The starting design is a 67-residue minibinder that lays one of its β-strands alongside a strand of the target, the UPF0260 protein GOX1406 from Gluconobacter oxydans.

Target: MTSPTAPFWQTVPLDQMSSEQWESLCDGCGRCCLNKLRDEDTEEVIYTNVACRLLDTHTCRCTDYADRHRKVPDCVTLTPELLAEIDWLPPSCSYRLLRDGFDLPDWHPLRTGNEKGVHSSGASVQDRCISERRAGPLEDHLEDWPGEWPDRSPLCHALKRKG

Starting binder: GKIEVRFKKNYTKEEKEEIIKEIERLAKELEKLNEPNGKIAGRPKKYYLILKIKGDTIYYRIFRKIR

In silico complex, binder last:
């Protein structure tokens, strides 16, 4: 009968996903909502522990996602086209993983139905960041990033896409 | 990464003063980049300078906020 087909994120090209499929890839880690700095000489990107003023630092959800660009004009709308060029997504980001030929981690909400796995895995910024509304000058936080990126163990579990 | 500026351990007072002037010049350029038409209260900075001293080396980096 119909193949027990692989999940859509393993088979549907990123640029052919529906809006619902695309948006569901986000694991809710909150790391992309941290203030980020690019070194003007080396192009290196450094994350701070200072979160966008719209980020709820406990739930790691944007408090006004639908209207975010009015309140934060610089907020990125991640599209397949931008994803191909963007160089600052965290290593655990679903979009980065899939772009680079890796599967989603075992704890991902699409696999488990549980949105808390991103927090218990250590991948999220939950309670490890401070809102820019409260942080004061950003230069006081330039070395306060929320620890290491999640290690590569989840990536080692990924389904192998040919590379 | 950070830009590393190396100094001789026994540099003269004049050399130290030149280095301080250069750091001050960079800080003023950074201020202009952040506020090209003068200071505006509440305006978010875009460029940031980190200055660190380790032994006889001064590190300075200019970063640009990207989101």
């Amino acid at each position: 009968m119909t193949s027990p087909t692989a999940p859509f994120w393993q088979t549907v090209p990123l640029d052919q996903m529906s809006s619902e499929q695309w948006e569901s890839l986000c694991d809710g880690c909150g790391r992309c909502c941290l203030n980020k700095l690019r070194d003007e000489d080396t192009e290196e990107v450094i994350y701070t522990n200072v979160a966008c003023r719209l980020l709820d630092t406990h739930t790691c959800r944007c408090t006004d996602y639908a209207d975010r660009h009015r309140k934060v004009p610089d907020c990125v709308t991640l599209t397949p086209e931008l994803l191909a060029e963007i160089d600052w997504l965290p290593p655990s980001c679903s979009y980065r993983l899939l772009r680079d030929g890796f599967d989603l981690p075992d704890w991902h909400p699409l696999r488990t139905g549980n949105e808390k796995g991103v927090h218990s895995s250590g991948a999220s910024v939950q309670d490890r960041c401070i809102s820019e509304r409260r942080a004061g000058p950003l230069e006081d936080h330039l070395e306060d990033w929320p620890g290491e990126w999640p290690d590569r163990s989840p990536l080692c579990h990924a389904l192998k896409r040919k590379g | 990464g950070k830009i590393e500026v190396r100094f001789k351990k026994n540099y003269t007072k004049e050399e130290k003063e030149e280095i301080i002037k250069e750091i001050e010049r960079l800080a003023k350029e950074l201020e202009k980049l952040n506020e090209p038409n003068g200071k505006i209260a509440g305006r978010p900075k875009k460029y940031y300078l980190i200055l660190k001293i380790k032994g006889d080396t001064i590190y300075y980096r200019i970063f640009r906020k990207i989101r």

The structures here are computed rather than measured, so read every effect on binding as a prediction.

Binder residues Ile62, Arg64 and Ile66 form backbone hydrogen bonds with target Glu40, Arg38 and Lys36, respectively. Beside this pairing, binder Tyr48, Ile50 and Phe63 cover a hydrophobic patch made of target Leu37, Ile46, Leu138 and Leu142. Binder Lys45, Arg61 and Arg64 add salt bridges to target Glu139, Asp39 and Glu40. Each design below mutates the current lead, meaning the best binder so far.

## Design 1

Ile50→Met, Lys52→Arg and Arg67→Gln bring no real departure from the starting design's predicted affinity. Arg52 reaches the target where lysine did not, forming a salt bridge with its Asp144. However, Met50 only grazes target Leu142, and Gln67 loses the hydrogen bond to target Asp74 and the contact with Val76. The gains and losses may cancel, and none of the mutations is kept.

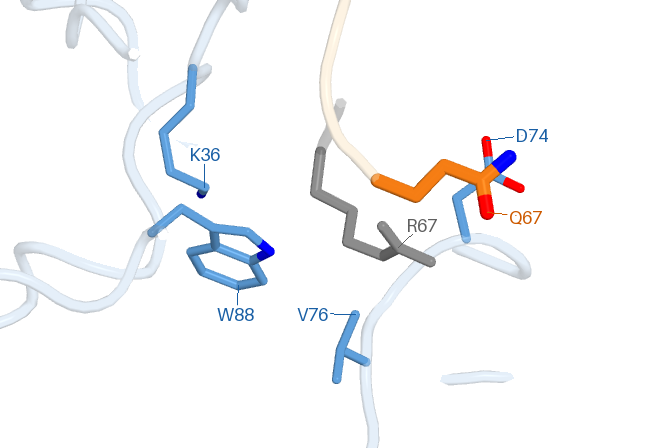
Arg67→Gln near target Lys36, Asp74, Val76 and Trp88, with the old side chain gray, the new one orange and target residues blue. Dashes in these pictures mark polar contacts in a single prediction; the text follows the consensus of the predictions, so the two can differ.

## Design 2

With Lys45→Gln, Ile62→Tyr and Phe63→Asp, computed affinity is roughly maintained, so the current lead stays. The salt bridge to target Glu139 goes, while Asp63 leaves target Ile46 and puts a negative charge beside target Asp39. Tyr62 preserves the backbone pairing. The binder also shifts to touch target Leu159 and Arg161, which may compensate.

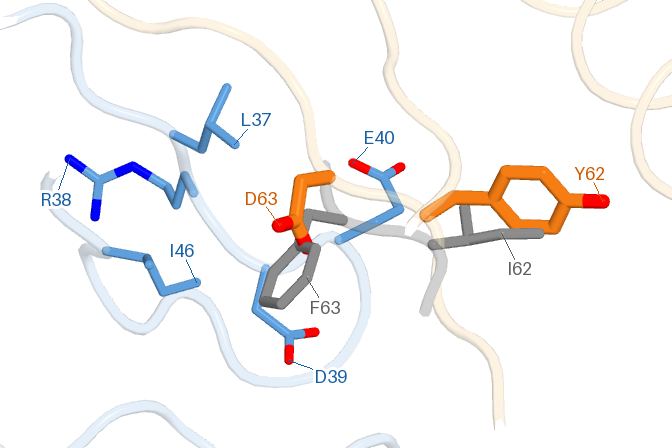
Phe63→Asp and Ile62→Tyr near target Leu37, Asp39, Glu40 and Ile46, with the old binder overlaid on the new pose.

## Design 3

Tyr11→Phe and Ala41→Ser are expected to leave binding on par with the current lead, and are not adopted. Neither position holds a lasting contact before or after. The binder moves, bringing its Arg6 to target Asp140, while its Arg67 trades packing against target Asp74 for Trp88.

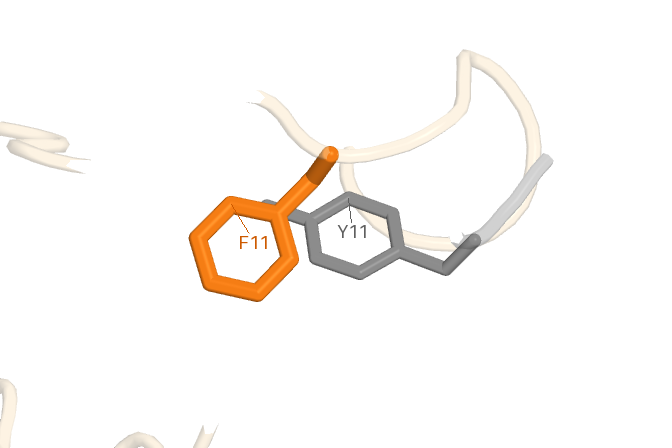
Tyr11→Phe with the old binder overlaid on the new pose and no target residue close enough to draw.

## Design 4

Relative to the current lead, Gly1→Arg, Arg61→Leu and Arg64→Ser are predicted to give about the same binding, and are set aside. They remove the charges that paired with target Asp39 and Glu40. The variant cannot be placed reliably on the target, so contacts cannot explain the tie.

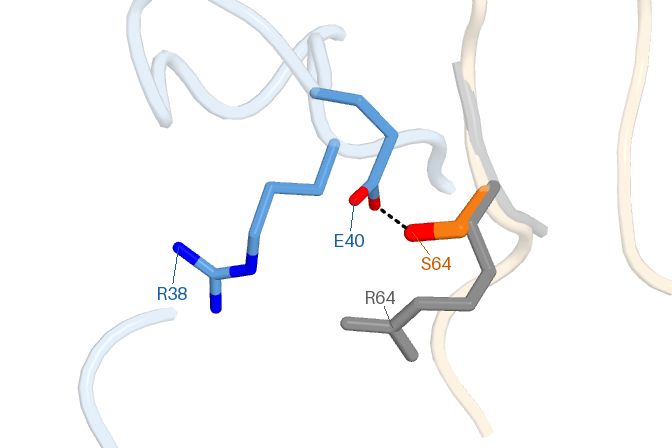
Arg64→Ser with target Arg38 and Glu40.

## Design 5

Next is the binder carrying Gly1→Arg, Arg61→Lys, Ile62→Leu and Phe63→Tyr, which roughly matches the current lead in modelled binding. Lys61 keeps the salt bridge to target Asp39, and Tyr63 covers the same residues as phenylalanine. Arg1 pairs with target Asp41 and Leu62 leans against target Glu40, but lost contacts with target Glu139, Leu142 and Asp74 may offset these gains. Nothing carries forward.

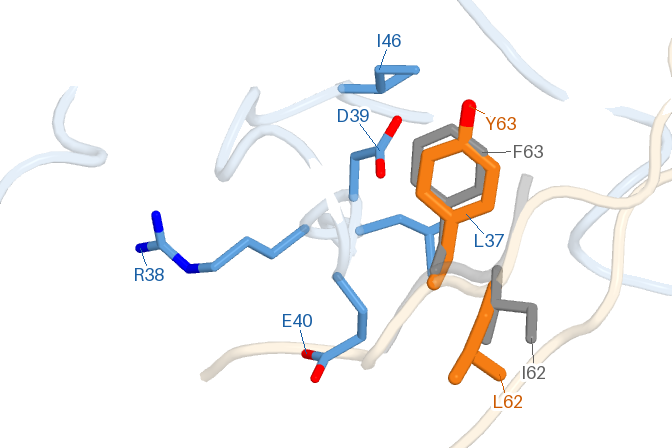
Phe63→Tyr and Ile62→Leu beside target Leu37, Arg38, Asp39, Glu40 and Ile46.

## Design 6

For Lys2→Arg, Tyr48→Met, Arg61→His and Phe63→Asn, the affinity prediction is a probable decline, and the set is dropped. No dependable pose emerges. Removing two aromatic rings from around target Leu37 could be costly, as could putting a mostly neutral histidine opposite target Asp39.

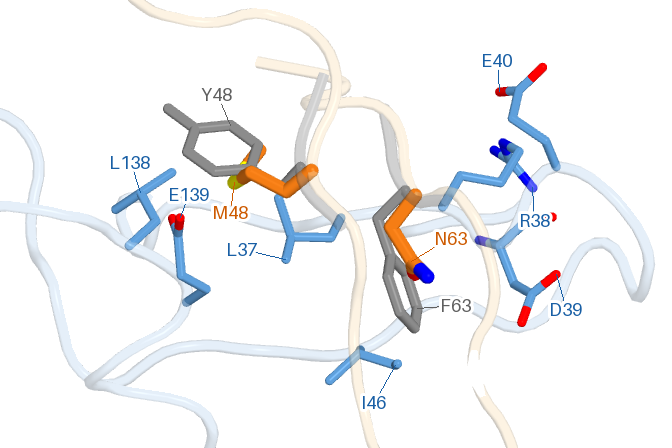
Phe63→Asn and Tyr48→Met with target residues including Leu37, Ile46, Leu138 and Glu139.

## Design 7

With Ile62→Leu, Phe63→Tyr and Arg67→Lys, predicted affinity increases, and this becomes the current lead. Leu62 adds packing against target Glu40. Tyr63 retains the ring contacts and gains a hydrogen bond to target Glu44, a natural partner for its hydroxyl. Lys67 swaps a hydrogen bond with target Asp74 for one from its own backbone to target Lys36.

Design 5 shares the first two mutations but lacks the Glu44 bond, so that bond may matter, although no mutation is tested alone.

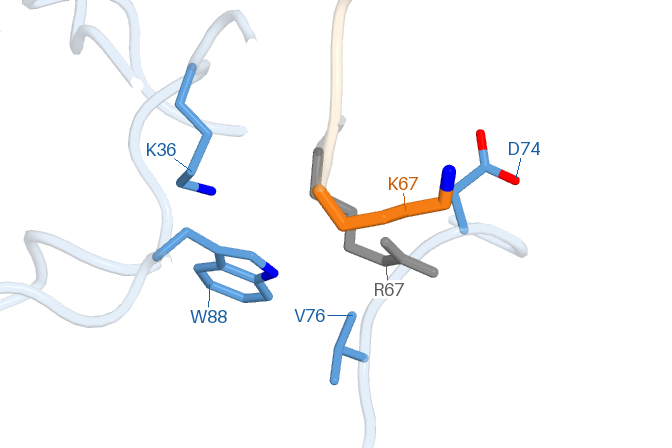
Arg67→Lys among target Lys36, Asp74, Val76 and Trp88.

## Design 8

Tyr11→Phe and Lys67→Arg make the binder slightly superior in computed binding, and both are kept. Position 11 still has no stable partner. The restored Arg67 rests against target Cys52 instead of Lys36, Asp74 and Val76, while the backbones of binder Gly1 and Lys2 gain hydrogen bonds to target Asp41. These rearrangements do not clearly explain the small gain.

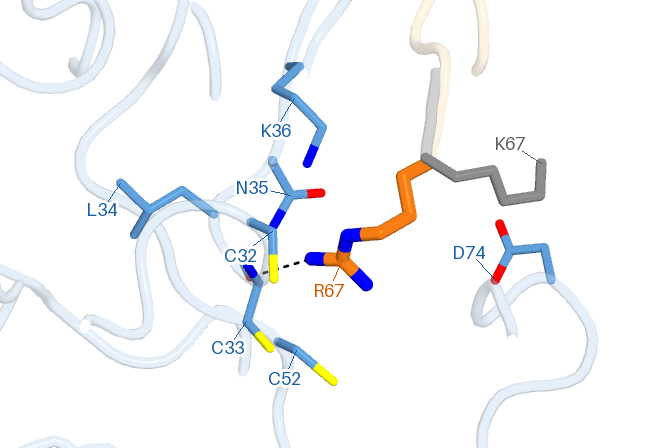
Lys67→Arg near target residues including Lys36, Cys52 and Asp74.

## Design 9

Relative to the current lead, the variant with Lys2→Tyr, Tyr63→Lys, Arg64→His and Arg67→Ile is predicted to bind far worse and is discarded. Its placement is uncertain. Plausible costs are replacing the ring over target Leu37 and Ile46 with a charged chain and removing the arginine paired with target Glu40. Other mutations at both positions appear in earlier ties, though, so neither explanation is secure.

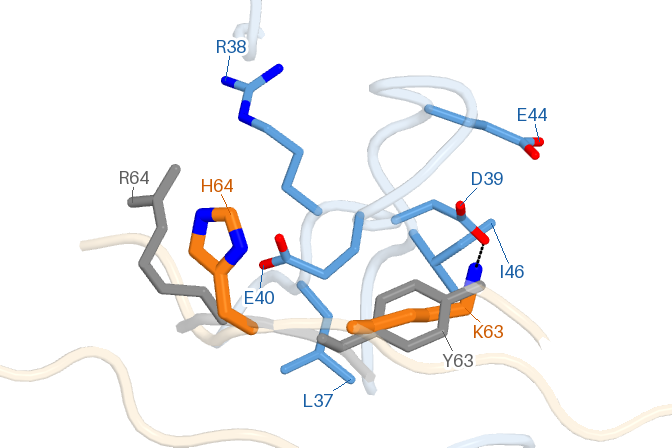
Tyr63→Lys and Arg64→His with target residues including Leu37, Glu40, Glu44 and Ile46.

## Design 10

The binder carrying Arg61→Ile, Tyr63→Phe and Arg67→Lys underperforms the current lead in predicted binding and is not kept. Ile61 cannot make arginine's salt bridges to target Asp39 and Asp41, and Phe63 loses the hydrogen bond to target Glu44. Lys67 resumes its Design 7 contacts. Losing several polar partners for this acidic stretch at once may account for the drop.

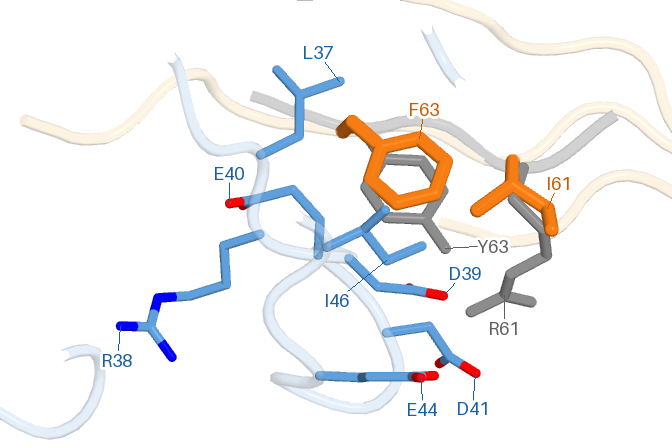
Tyr63→Phe and Arg61→Ile near target residues including Asp39, Asp41 and Glu44.

## Design 11

Lys2→Leu, Lys45→Asn, Leu62→Ile and Arg64→Ser produce little change in modelled affinity, and the current lead stands. The first two give up contacts with target Asp41 and Glu139. Ile62 behaves like leucine, while Ser64 keeps the strand pairing and replaces the salt bridge to target Glu40 with a hydrogen bond. Binder Lys9 now pairs with that glutamate, perhaps covering for the missing arginine.

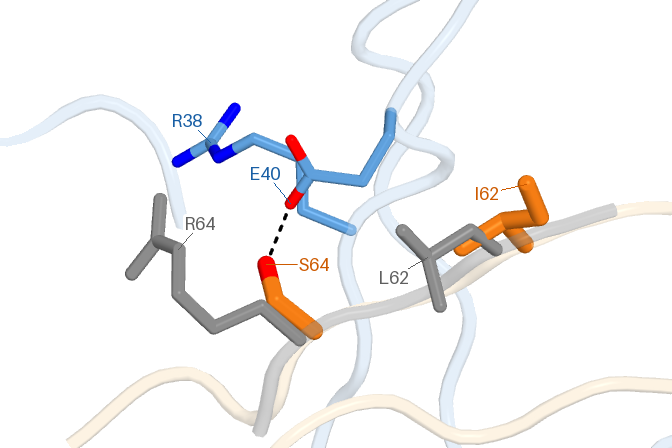
Arg64→Ser and Leu62→Ile beside target Arg38 and Glu40.

## Design 12

With Arg61→Leu, Leu62→Ile, Tyr63→Phe and Arg67→Lys, computed affinity falls sharply, and the mutations are dropped. As in Design 10, the binder loses groups that engaged target Asp39, Asp41 and Glu44. Without a trustworthy structure, the larger size of this decline remains unexplained.

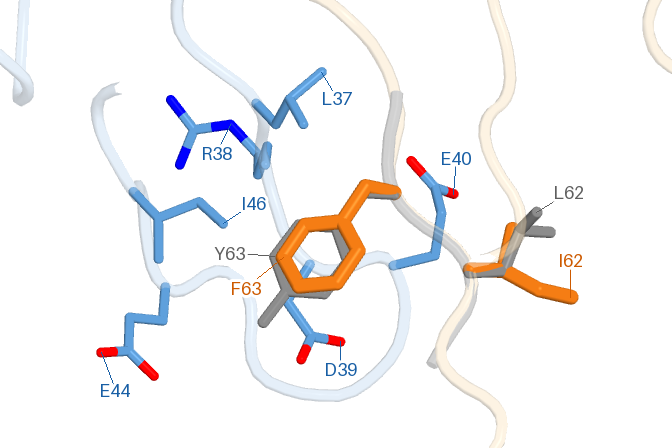
Tyr63→Phe and Leu62→Ile with target residues including Leu37, Glu40, Glu44 and Ile46.

## Design 13

Leu49→Tyr and Arg61→Asn leave expected binding level with the current lead, which is retained. Tyr49 merely brushes target Glu139. Asn61 gives up both salt bridges but hydrogen-bonds to target Asp39, as binder Tyr63 now does too, and binder Lys52 pairs with target Glu44. The acidic stretch keeps polar partners, which may be why the arginine is dispensable here.

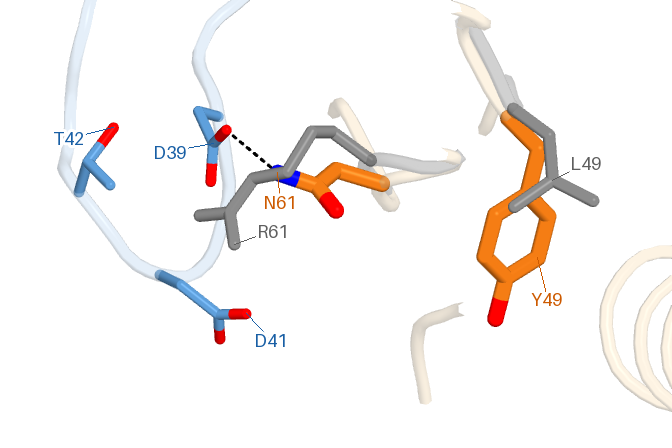
Arg61→Asn and Leu49→Tyr with target Asp39, Asp41 and Thr42.

## Design 14

Compared with the current lead, the variant with Lys52→Glu, Tyr63→Phe, Arg64→Lys and Arg67→Lys is predicted to bind worse and is set aside. Glu52 loses a faint contact with target Glu44, Phe63 loses the hydrogen bond to it, and Lys64 makes no salt bridge to target Glu40. Lys67 moves from target Cys52 to Cys32 and Cys33, close to the like-charged target Lys36. Any of these changes could contribute.

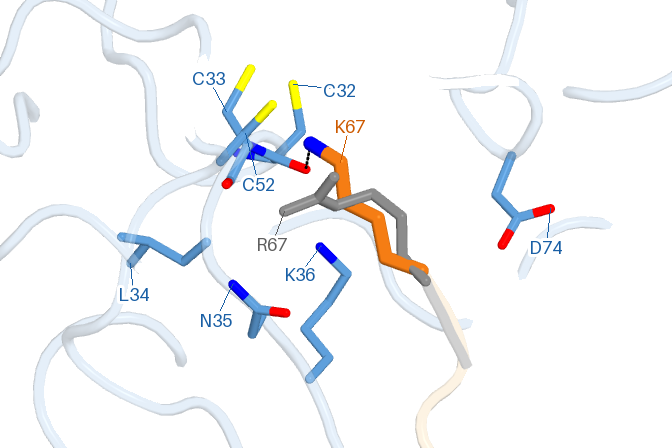
Arg67→Lys near target residues including Cys32, Cys33, Lys36 and Cys52.

## Design 15

Here the binder carries Pro44→Val, Lys52→Phe, Leu62→Ile and Tyr63→Leu, and it outperforms the current lead in modelled binding. All four carry forward. Phe52 settles against target Cys156, and Ile62 keeps its hold on target Glu40. The smaller Leu63 retains target Leu37 and Asp39 but gives up Arg38, Ile46 and the Glu44 hydrogen bond.

In the shifted pose, binder Arg61 takes over target Glu44, binder Phe11 meets target Glu40, and binder Lys45 loses its salt bridge. Val44 has no lasting target contact, though valine generally suits a strand better than proline does. The gain may come from reseating the whole binder, and no single mutation can claim it.

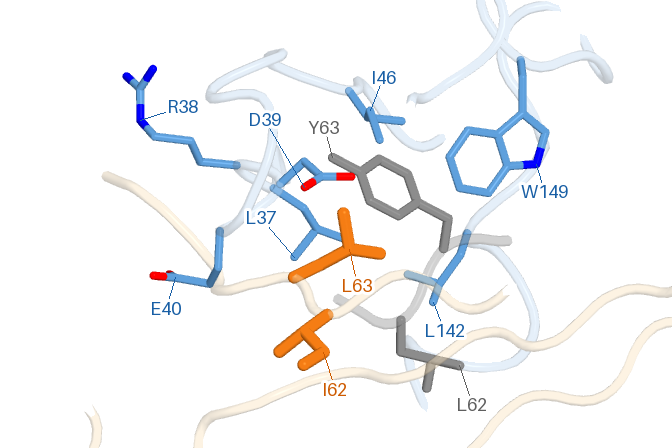
Tyr63→Leu and Leu62→Ile near target Leu37, Asp39, Glu40, Leu142 and Trp149, with the old binder overlaid on the new pose.

## Design 16

For Glu24→Lys and Ile53→Gln, predicted affinity shows no real departure from the current lead, and neither is adopted. Position 24 sits in the binder's helix without a target partner, and Gln53 loses only a glancing contact with target Arg161. The pose adjusts, but both sites appear peripheral.

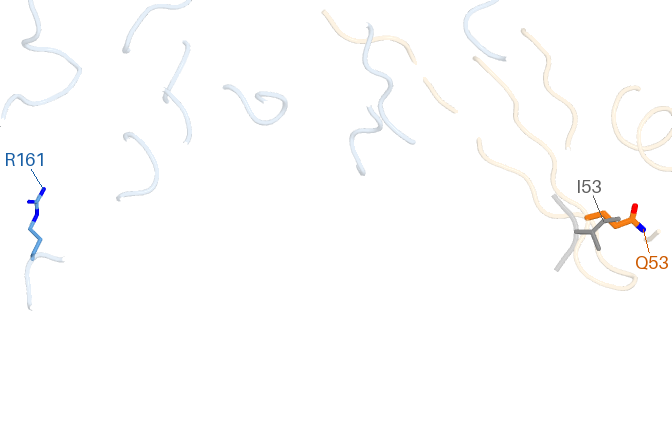
Ile53→Gln with target Arg161.

## Design 17

With Phe11→His, Thr57→Asp and Arg61→Val, computed affinity holds about steady, so the current lead remains. His11 replaces packing against target Glu40 with a hydrogen bond, and Asp57 loses only marginal contacts. Val61 forfeits the salt bridges to target Asp39 and Glu44. New bonds from binder Arg67 to target Asp74 and Trp88 may make up the difference.

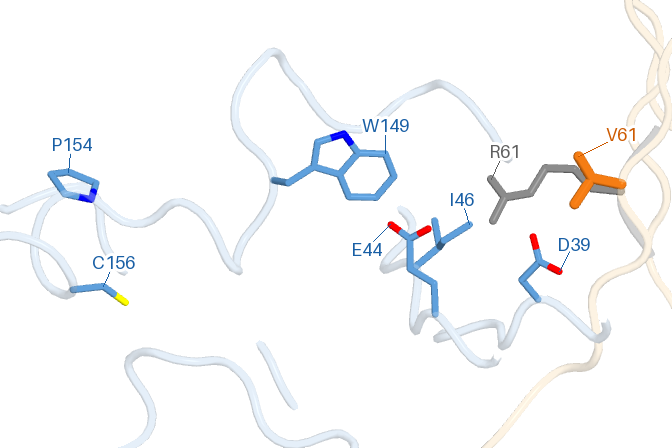
Arg61→Val near target residues including Asp39, Glu44 and Cys156.

## Design 18

Gly42→Val, Leu49→Phe and Asp56→Lys make the binder inferior to the current lead in expected binding, and are dropped. Val42 skims target Glu139 as glycine did, while the other two lose slight contacts with target Leu142 and Arg161. Those differences explain little. The cost may be indirect, since the binder shifts and its Phe11 and Lys65 pull away from target Glu40 and Leu37.

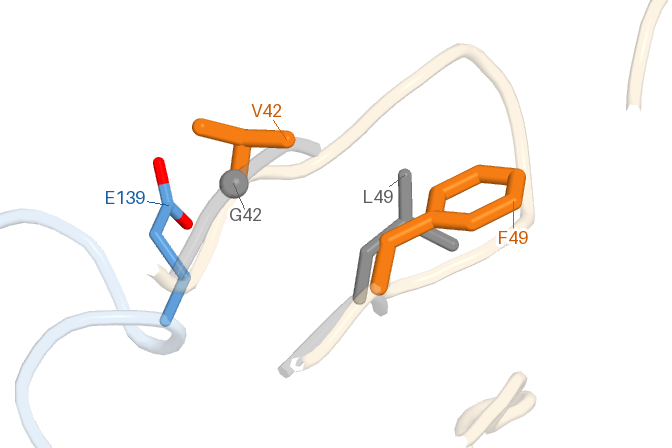
Gly42→Val and Leu49→Phe with target Glu139.

## Design 19

Relative to the current lead, the variant with Ile53→Asp, Tyr60→Gln, Arg64→Trp and Lys65→Gln is predicted to bind far worse and is not kept. Three of these alter the pairing strand, where Tyr60 lay against target His157 and Leu159, Arg64 against target Glu40, and Lys65 against target Asn35 and Leu37. Disturbing them together plausibly unsettles the interface, but there is no reliable pose to confirm it.

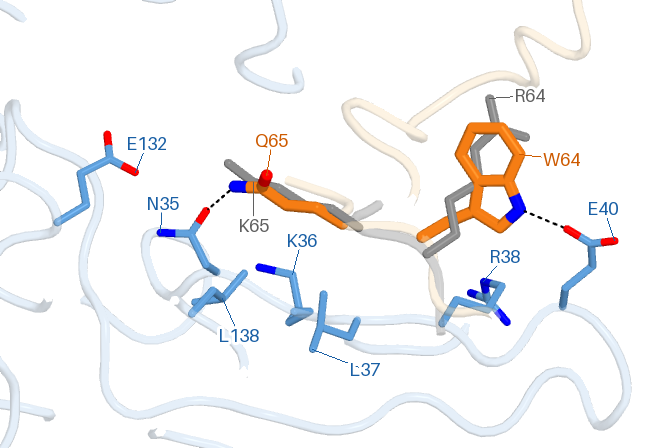
Arg64→Trp and Lys65→Gln with target residues including Asn35, Leu37, Arg38 and Glu40.

## What the predictions favor

The best binder overall is Design 15: GKIEVRFKKNFTKEEKEEIIKEIERLAKELEKLNEPNGKIAGRVKKYYLILFIKGDTIYYRILRKIR

Its net mutations are Tyr11→Phe, Pro44→Val, Lys52→Phe and Phe63→Leu. It is predicted to bind far better than the starting design, with moderate confidence in the modelled interface.

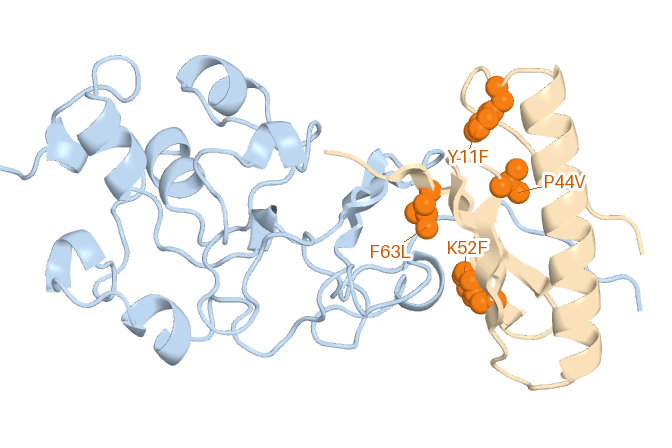
The final complex, with the target pale blue, the binder pale orange and side chains that differ from the start as orange spheres.

The predictions favor a binder strand whose positions 62, 64 and 66 pair with the target backbone from Glu40 to Lys36. Isoleucine or leucine suits position 62, and Ile66, never varied, nestles against target Val45 and Trp88. Hydrophobic side chains at binder positions 48, 50 and 63 cover the patch around target Leu37, Leu138 and Leu142. In the final pose, binder Phe52, Ile58, Tyr59 and Tyr60 extend the packing onto the target loop from Cys156 to Arg161.

At binder position 63, the improved designs carry leucine, or tyrosine bonded to target Glu44. Every return to phenylalanine accompanies a predicted decline, though always alongside Arg67→Lys and other mutations. The predictions also lean toward supplying basic or hydrogen-bonding partners for target Asp39, Glu40 and Glu44. Binder Arg61 and Arg64 line this stretch, yet each can be replaced in some combinations, and the partners of position 67 vary too much to support a firm rule. The main thing to avoid is stripping several polar or aromatic contacts from the pairing strand at once, a feature shared by the largest predicted losses.